Nanobody mutants against a Bacteroidales zincin protease

The target is a zincin superfamily protease from Bacteroidales: MRVIENKYLPPAGYGAIMLFGVIFVRTGVKLSPRTIRHEEIHKRQMIEMLVLFFYLWYGIEWLIRLIQYRNRKEAYRNISFEREAYANDELTPYDRTVFAWTKYLKNND

The starting nanobody, numbered sequentially along the chain, is: EVQLLESGGGLVQPGGSLRLSCAASGFTDDDYYDSWVRQAPGKGPEWVSGILAKNGETYYADSVKGRFTISRDNSKNTLYLQMNSLRAEDTAVYYCARLEFEPHYLYKSYRGQGTLVTVSS

Backbone model:
């Protein structure tokens, strides 16, 4: 995972952002290895979804989850891409199969 | 309403020890990365050490490995930095910082006002 230290991105009040498979951190910010693994899972999701379809699906699913949970943070945590990332970001190694995020589409409650 | 408040800074002679504290209040998340960052006069910020809240893993900059120890007391919601074998180059304002996992690839950060550590003979 590529991490770029800089003084401009993300905006003030934030320490890091991931854009198009690259992480930008503000000067003096260091990410944990878990955070890097989390974003690497998203990078693999992006690649198999040809980047554009990743963002389209992400946005559509976030809206669906927002209706289901009526809570922005719960909606985020329950997007299938995020469910996969949070479930597996502590594994070293994570033996991921292509399109693994599809296993997380259903609610398991 | 969230707050990080550092304390414990002061003047110490080379080879001495000092313990910094950072009290956290108002935070509602339990999944975060706490760290110490220092800034010497006329220099940019330098990351010193970090700790993951969930699993307790610790990380250190090479310049402080073996001399500094980061720890956390979850019952007091307080972050500590034990600094041993202090050197003149450790003189800086020390800030505690928290990085929260936030939605949509964006990580919210918080930083205290800092506590001055001066190492001088």
């Amino acid at each position: 995972m590529r991490v770029i230290e800089n003084k401009y991105l993300p905006p003030a009040g934030y320490g890091a952002i991931m854009l198009f498979g690259v992480i930008f951190v503000r000067t003096g910010v260091k990410l944990s290895p878990r955070t890097i693994r989390h974003e690497e899972i998203h990078k693999r999701q992006m690649i198999e979804m040809l980047v554009l379809f990743f963002y389209l699906w992400y946005g559509i699913e976030w809206l669906i989850r927002l209706i289901q949970y009526r809570n922005r943070k719960e909606a985020y945590r329950n997007i299938s891409f995020e469910r996969e990332a949070y479930a597996n970001d502590e594994l070293t190694p994570y033996d991921r199969t292509v399109f693994a995020w599809t296993k997380y589409l259903k609610n398991n409650d | 309403e969230v707050q990080l408040l550092e304390s414990g800074g002061g003047l110490v002679q080379p080879g001495g020890s000092l313990r910094l504290s950072c009290a956290a209040s108002g935070f509602t998340d339990d999944d975060y990365y706490d760290s110490w960052v220092r800034q010497a006069p006329g220099k940019g910020p330098e990351w010193v050490s970090g700790i993951l809240a969930k699993n307790g893993e610790t990380y250190y900059a090479d310049s402080v490995k073996g001399r500094f120890t980061i720890s956390r007391d979850n019952s007091k919601n307080t972050l500590y930095l034990q600094m041993n074998s202090l050197r003149a180059e450790d003189t800086a304002v020390y800030y505690c910082a928290r990085l929260e996992f936030e939605p949509h690839y964006l990580y919210k950060s918080y930083r205290g006002q800092g506590t001055l550590v001066t190492v001088s003979s």

All structures here are computed, and each effect on binding is a model's judgment of the interface rather than a measurement.

What does His104→Phe do in the nanobody's CDR3 loop? Predicted binding is essentially unchanged. Histidine rests against the target's Trp62, while phenylalanine also reaches Gly59 and Tyr58, with a backbone hydrogen bond to the latter. The added contacts bring no clear gain, so the starting design remains the current lead.

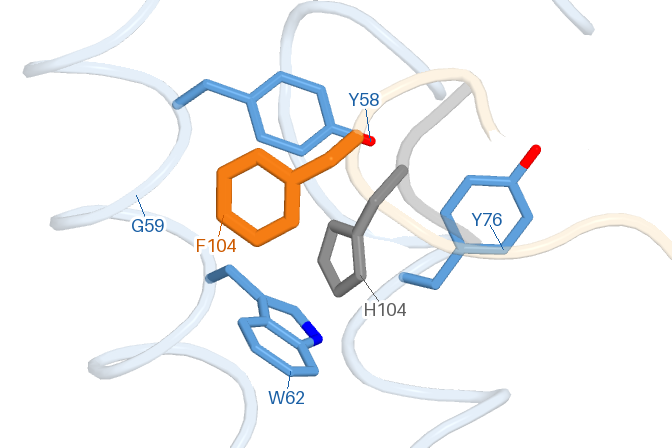
His104→Phe, with the old side chain in gray, the new one in orange and target residues Tyr58, Gly59, Trp62 and Tyr76 in blue. The close-ups each come from a single predicted structure, whose polar contacts are dashed; the discussion ignores those that don't recur across predictions.

How does Leu52→Tyr fare in CDR2? The mutant ranks lower. Leucine lies against the target's Ser32 and Arg34. A bulky ring may fit poorly there, but the mutant's modelled placement is too uncertain to tell.

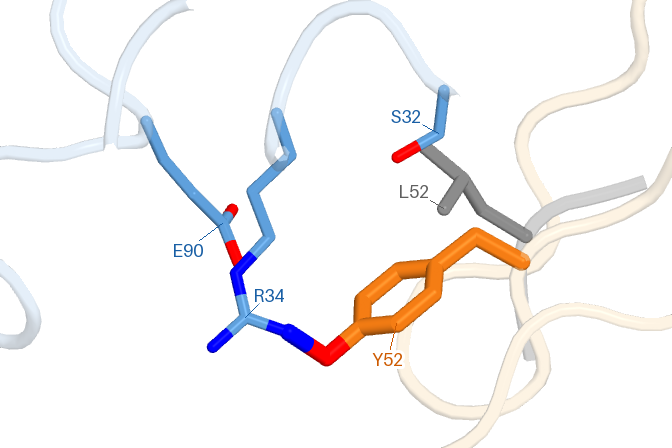
Leu52→Tyr beside target Ser32, Arg34 and Glu90.

What happens with Tyr107→Ser in CDR3? Predicted binding is far weaker. Tyrosine pairs its backbone with the target's Gly15 and Ala16, contacts Ala16, Thr35 and Glu39, and hydrogen-bonds to Glu39. The mutant has no reliable modelled complex, but serine is probably too small to fill this site.

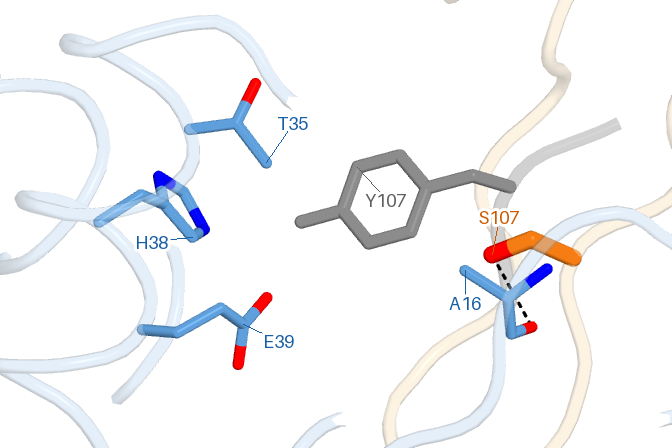
Tyr107→Ser among target Ala16, Thr35, His38 and Glu39.

And Tyr59→Trp, in CDR2? This mutation is predicted to be deleterious. Tyrosine sits against the target's Pro33, a common pairing of rings. The tryptophan mutant cannot be placed with confidence, leaving the cause open.

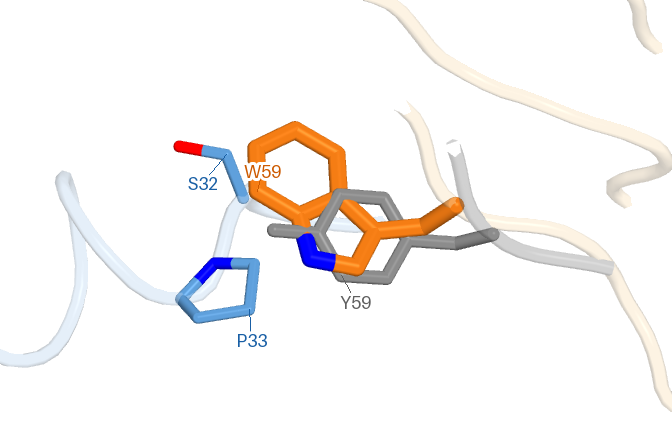
Tyr59→Trp near target Ser32 and Pro33.

What is the effect of Tyr107→Phe? Predicted binding is reduced. Phenylalanine keeps the ring but lacks the hydroxyl that bonds to the target's Glu39. That loss may contribute, though the mutant's binding geometry is too uncertain to establish it.

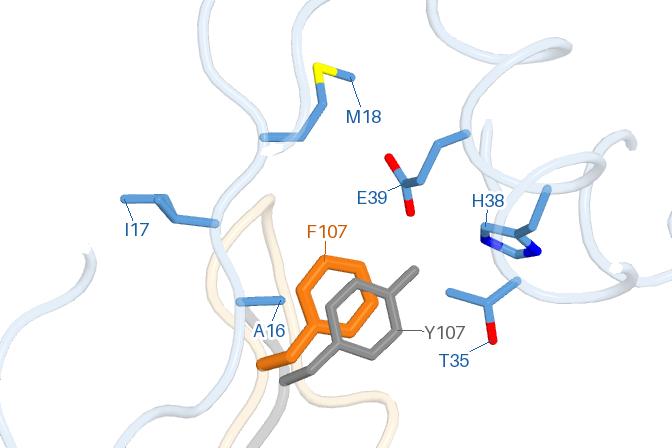
Tyr107→Phe with target Ala16, Met18, Thr35 and Glu39.

How does Glu102→Asn in CDR3 compare? It is predicted to be neutral. The glutamate's backbone hydrogen bond to the target's Tyr76 gives way to glancing contact with Tyr76 and Tyr86, suggesting that neither this bond nor the charge contributes much.

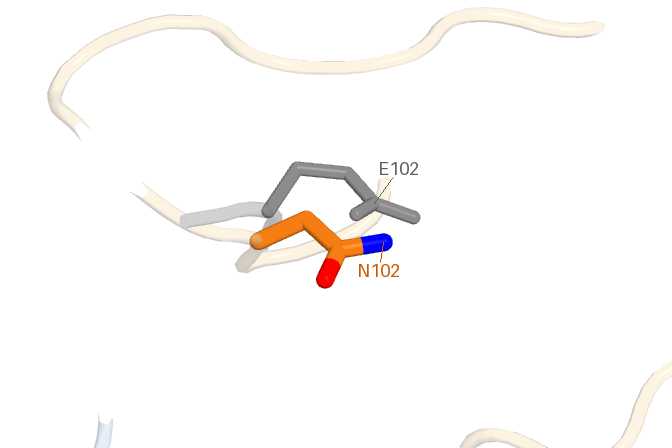
Glu102→Asn, with no target residue close enough to be drawn.

What about Leu52→Asp? Predicted binding is far stronger, and this mutant becomes the current lead. Where leucine only leans on the target's Ser32 and Arg34, aspartate hydrogen-bonds to the serine and forms a salt bridge with the arginine. A short, acidic side chain appears well matched to this polar, positive patch. The nanobody's Tyr33 also gains contact with target Lys30 and Leu31, and its Lys54 with target Arg34.

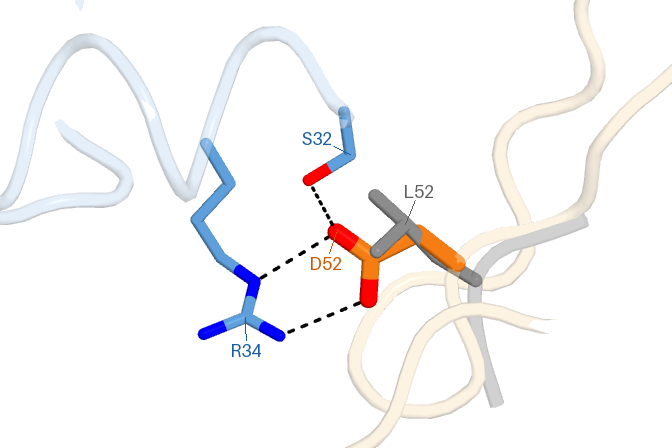
Leu52→Asp beside target Ser32 and Arg34.

What does Leu99→Tyr do at the start of CDR3? It is predicted to diminish binding. Both side chains meet the target's Gly15 and Val29, so the larger ring finds no new partner. The nanobody's Tyr33 loses touch with target Lys30, but the contacts offer no clear explanation.

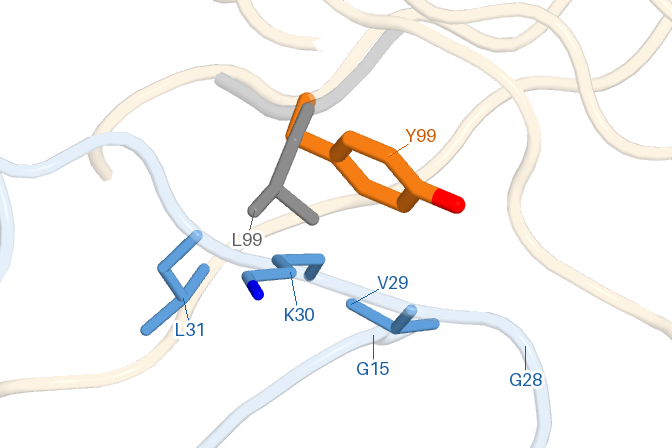
Leu99→Tyr near target Gly15, Val29, Lys30 and Leu31.

How does Asp52→Asn fare? The mutant ranks far lower. Asparagine only grazes the target's Ser32 and Arg34, without the hydrogen bond or salt bridge, and the nanobody's Tyr33 and Lys54 lose contacts too. Since asparagine is about the size of aspartate, the negative charge is probably what matters.

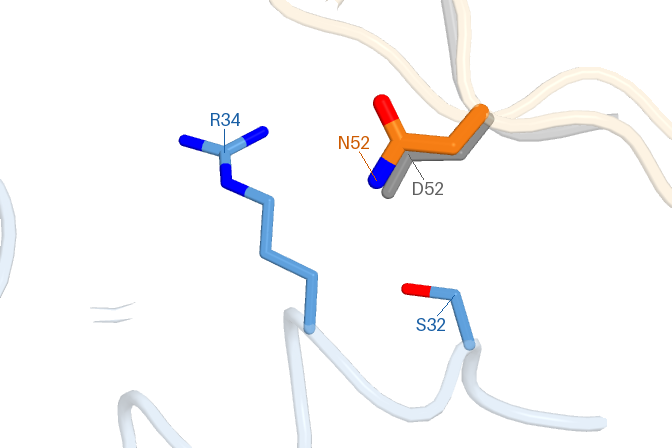
Asp52→Asn beside target Ser32 and Arg34.

What follows from Leu99→Thr? Predicted binding is weaker. The shorter, more polar threonine gives up leucine's fit against target Gly15 and Val29 and hardly reaches Val29 or Leu31. The nanobody's Asp52 also loses its hold on target Ser32. With tyrosine ranking lower as well, this position seems to suit a medium-sized hydrophobic residue.

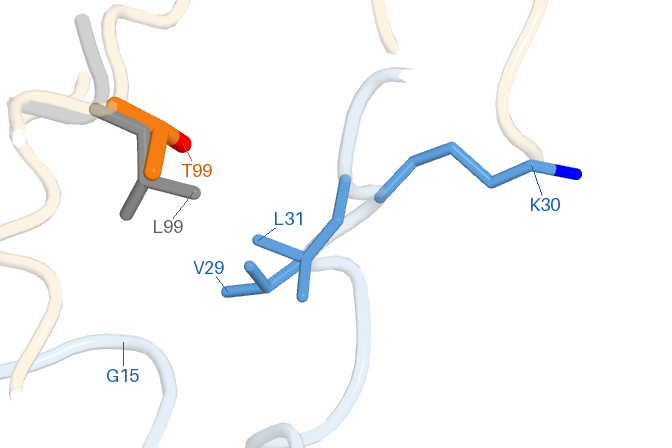
Leu99→Thr near target Gly15, Val29 and Leu31.

What happens with Tyr107→Leu? Predicted binding is about the same. Leucine keeps the backbone bonds to target Gly15 and Ala16, still meets Thr35, and trades Glu39 for Leu31. The hydrogen bond to Glu39 thus looks dispensable in this lead, although shifts elsewhere, including a salt bridge from nanobody Lys54 to target Asp89, may compensate.

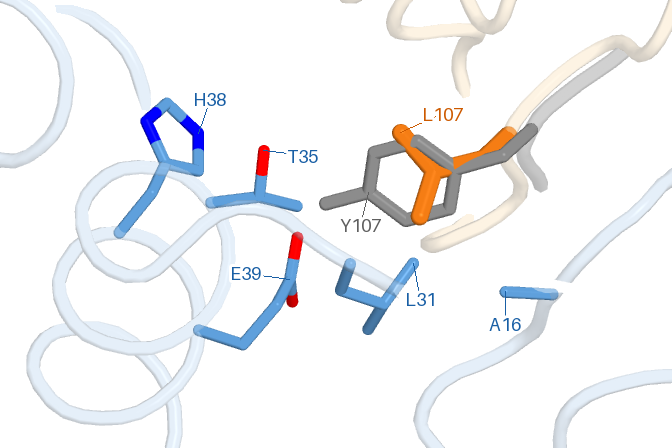
Tyr107→Leu among target Ala16, Leu31, Thr35 and Glu39.

What do Tyr33→Ser in CDR1 and Leu106→Asn in CDR3 do together? The pair is predicted to be neutral. Tyrosine spans the target's Lys30, Leu31 and Ser32, whereas serine just brushes Ser32. Asparagine keeps leucine's contacts with target Tyr14 and Ile17. A new hydrogen bond from nanobody Asp31 to target Tyr86 may help offset the lost ring, and neither mutation is kept.

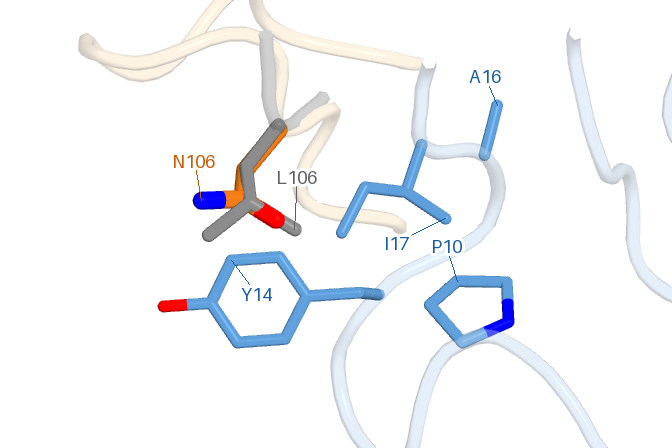
Leu106→Asn with target Pro10, Tyr14, Ala16 and Ile17.

And Ser109→His, in CDR3? The mutant ranks level with the current lead. Histidine preserves serine's backbone bond to target Gly13 and its contact with Tyr14, and extends to Gly15 and Val29. Any gain may be cancelled as the nanobody's Asp52 parts from target Ser32.

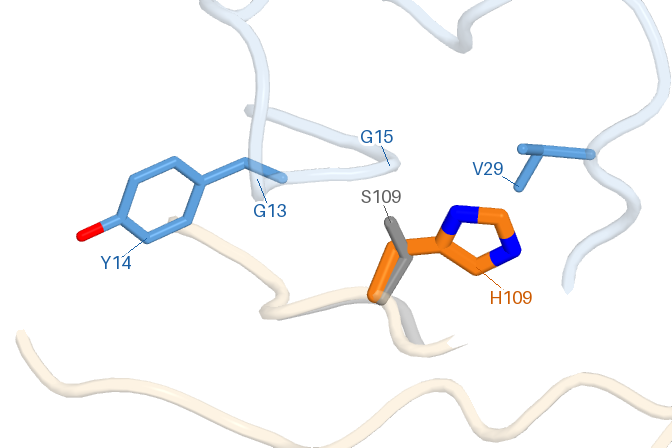
Ser109→His near target Gly13, Tyr14, Gly15 and Val29.

How does Tyr107→Trp compare? Predicted binding shows no clear change. Tryptophan retains the backbone pairing and spreads onto the target's Ile17 and Met18, while touching Glu39 without a hydrogen bond. The site seems to accept large side chains of quite different shapes.

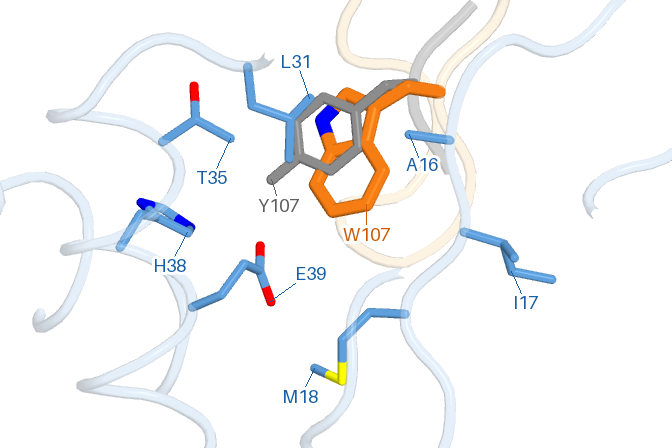
Tyr107→Trp among target Ala16, Ile17, Met18, Thr35 and Glu39.

What is the effect of Phe101→Pro in CDR3? It is predicted to boost binding, and it joins Asp52 in the current lead. In the preceding lead, phenylalanine lies against the target's His38 and Tyr86, whereas proline only skims Lys73, Tyr76 and Tyr86. These contacts do not explain the gain. Proline restricts the backbone and may favor the loop's bound shape.

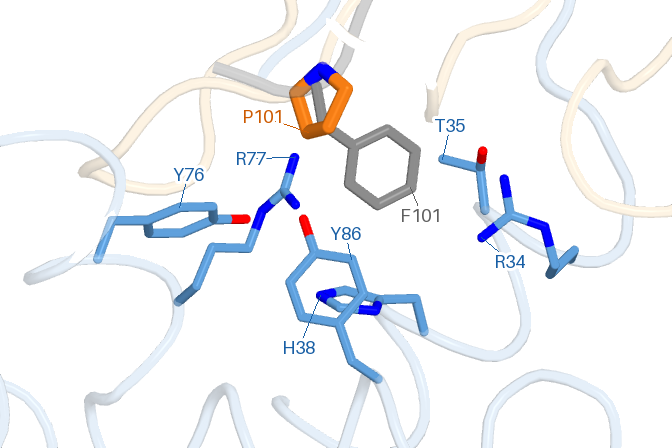
Phe101→Pro with target His38, Tyr76, Arg77 and Tyr86.

What does Ser109→Trp do? Predicted binding holds steady. Tryptophan maintains the backbone bond to target Gly13 and the contact with Tyr14, adding Gly15 and Val29. Covering this extra surface appears to be worth little.

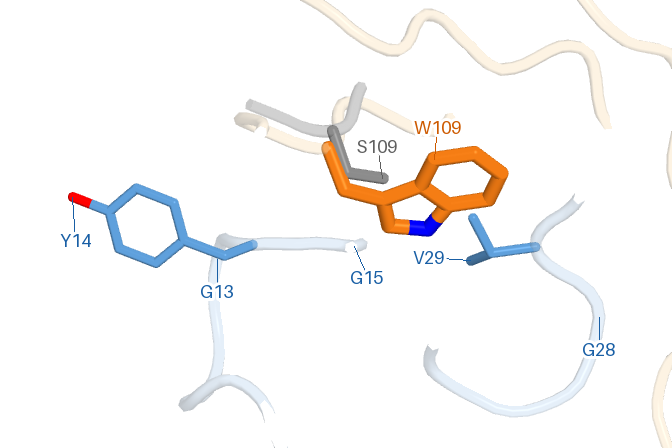
Ser109→Trp near target Gly13, Tyr14, Gly15 and Val29.

What about Ser109→Phe? This mutation is also predicted to be neutral. Phenylalanine reaches the same residues as tryptophan, and the nanobody's Tyr105 gains contact with target His42. Every residue tried at this position keeps the backbone bond to target Gly13, which may explain the tolerance.

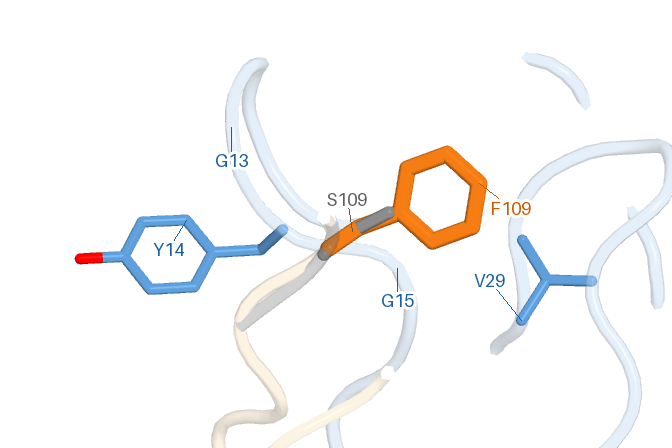
Ser109→Phe near target Gly13, Tyr14, Gly15 and Val29.

What happens when His104→Phe and Tyr105→Gly are combined in CDR3? Predicted binding is greatly improved, and both mutations enter the current lead. Histidine scarcely meets the target's Tyr58, while phenylalanine makes a backbone hydrogen bond to it and settles against Tyr58, Gly59 and Trp62. Glycine sheds tyrosine's side-chain contacts with target Met18, Phe54, Tyr55 and Tyr58 but keeps the backbone bond to Met18. In CDR1, Asp30 gains a salt bridge to target Arg77.

Glycine may provide room or flexibility for the neighboring ring. However, His104→Phe alone is predicted to be neutral in the starting design and Tyr105→Gly is not tested alone, so the credit belongs to the pair.

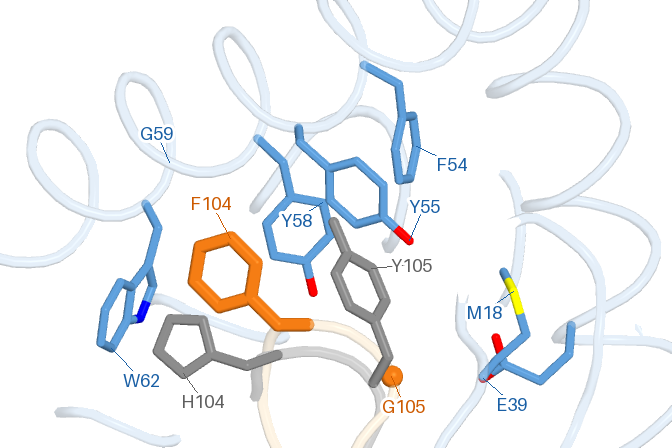
His104→Phe and Tyr105→Gly with target Met18, Phe54, Tyr55, Tyr58, Gly59 and Trp62.

How does Tyr107→Leu fare in this altered loop? Predicted binding is again about unchanged, and tyrosine stays. Leucine preserves the backbone bonds to target Gly15 and Ala16, and its hydrophobic contact with Leu31 may make up for the lost interactions with Glu39.

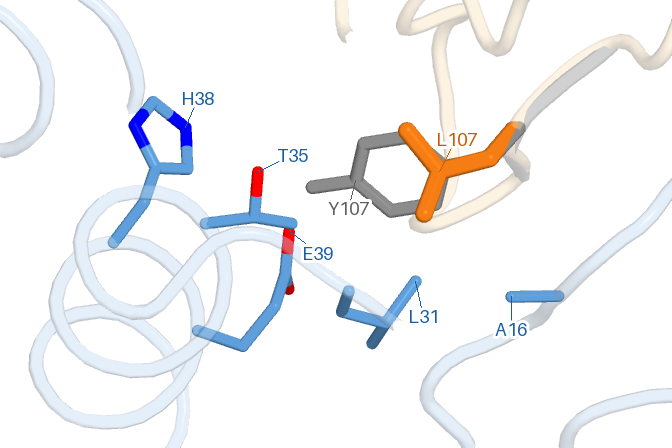
Tyr107→Leu beside target Ala16, Leu31, Thr35 and Glu39.

The best design overall carries Leu52→Asp, Phe101→Pro, His104→Phe and Tyr105→Gly. Its interface is modelled with confidence, and its predicted binding is far stronger than that of the starting nanobody.

Its sequence is: EVQLLESGGGLVQPGGSLRLSCAASGFTDDDYYDSWVRQAPGKGPEWVSGIDAKNGETYYADSVKGRFTISRDNSKNTLYLQMNSLRAEDTAVYYCARLEPEPFGLYKSYRGQGTLVTVSS

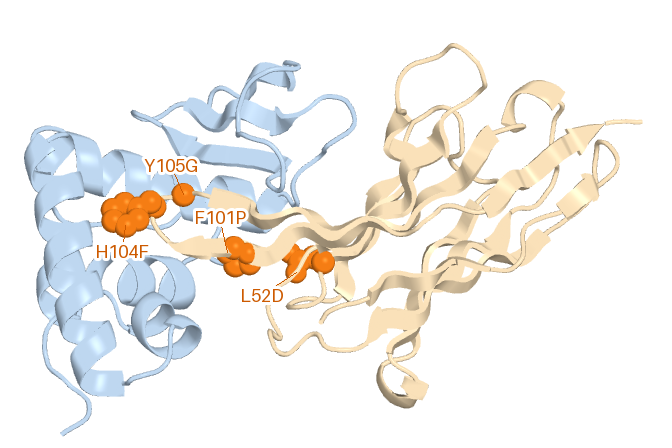
The whole final complex, with the target in pale blue, the nanobody in pale orange and the side chains that differ from the start as orange spheres.

What, then, does this target want from a binder? The predictions favor acidic side chains facing its basic residues, above all the nanobody's Asp52 beside target Ser32 and Arg34. In the final model, the CDR1 aspartates at 29 to 31 add salt bridges across target Arg34, Lys73 and Arg77.

They also favor a CDR3 whose backbone at 105, 107 and 109 pairs with the target's stretch from Gly13 to Met18. That loop does best with leucine at 99, proline at 101, and Phe104 together with Gly105, the ring lying against target Tyr58 and Trp62. Position 107 seems to need bulk, with tyrosine, leucine and tryptophan ranking alike, although phenylalanine ranks lower in the starting design.

The predictions argue against uncharged residues at 52, serine at 107, tryptophan at 59, and tyrosine or threonine at 99. Larger rings at 109 are tolerated, but their extra contacts bring no predicted benefit.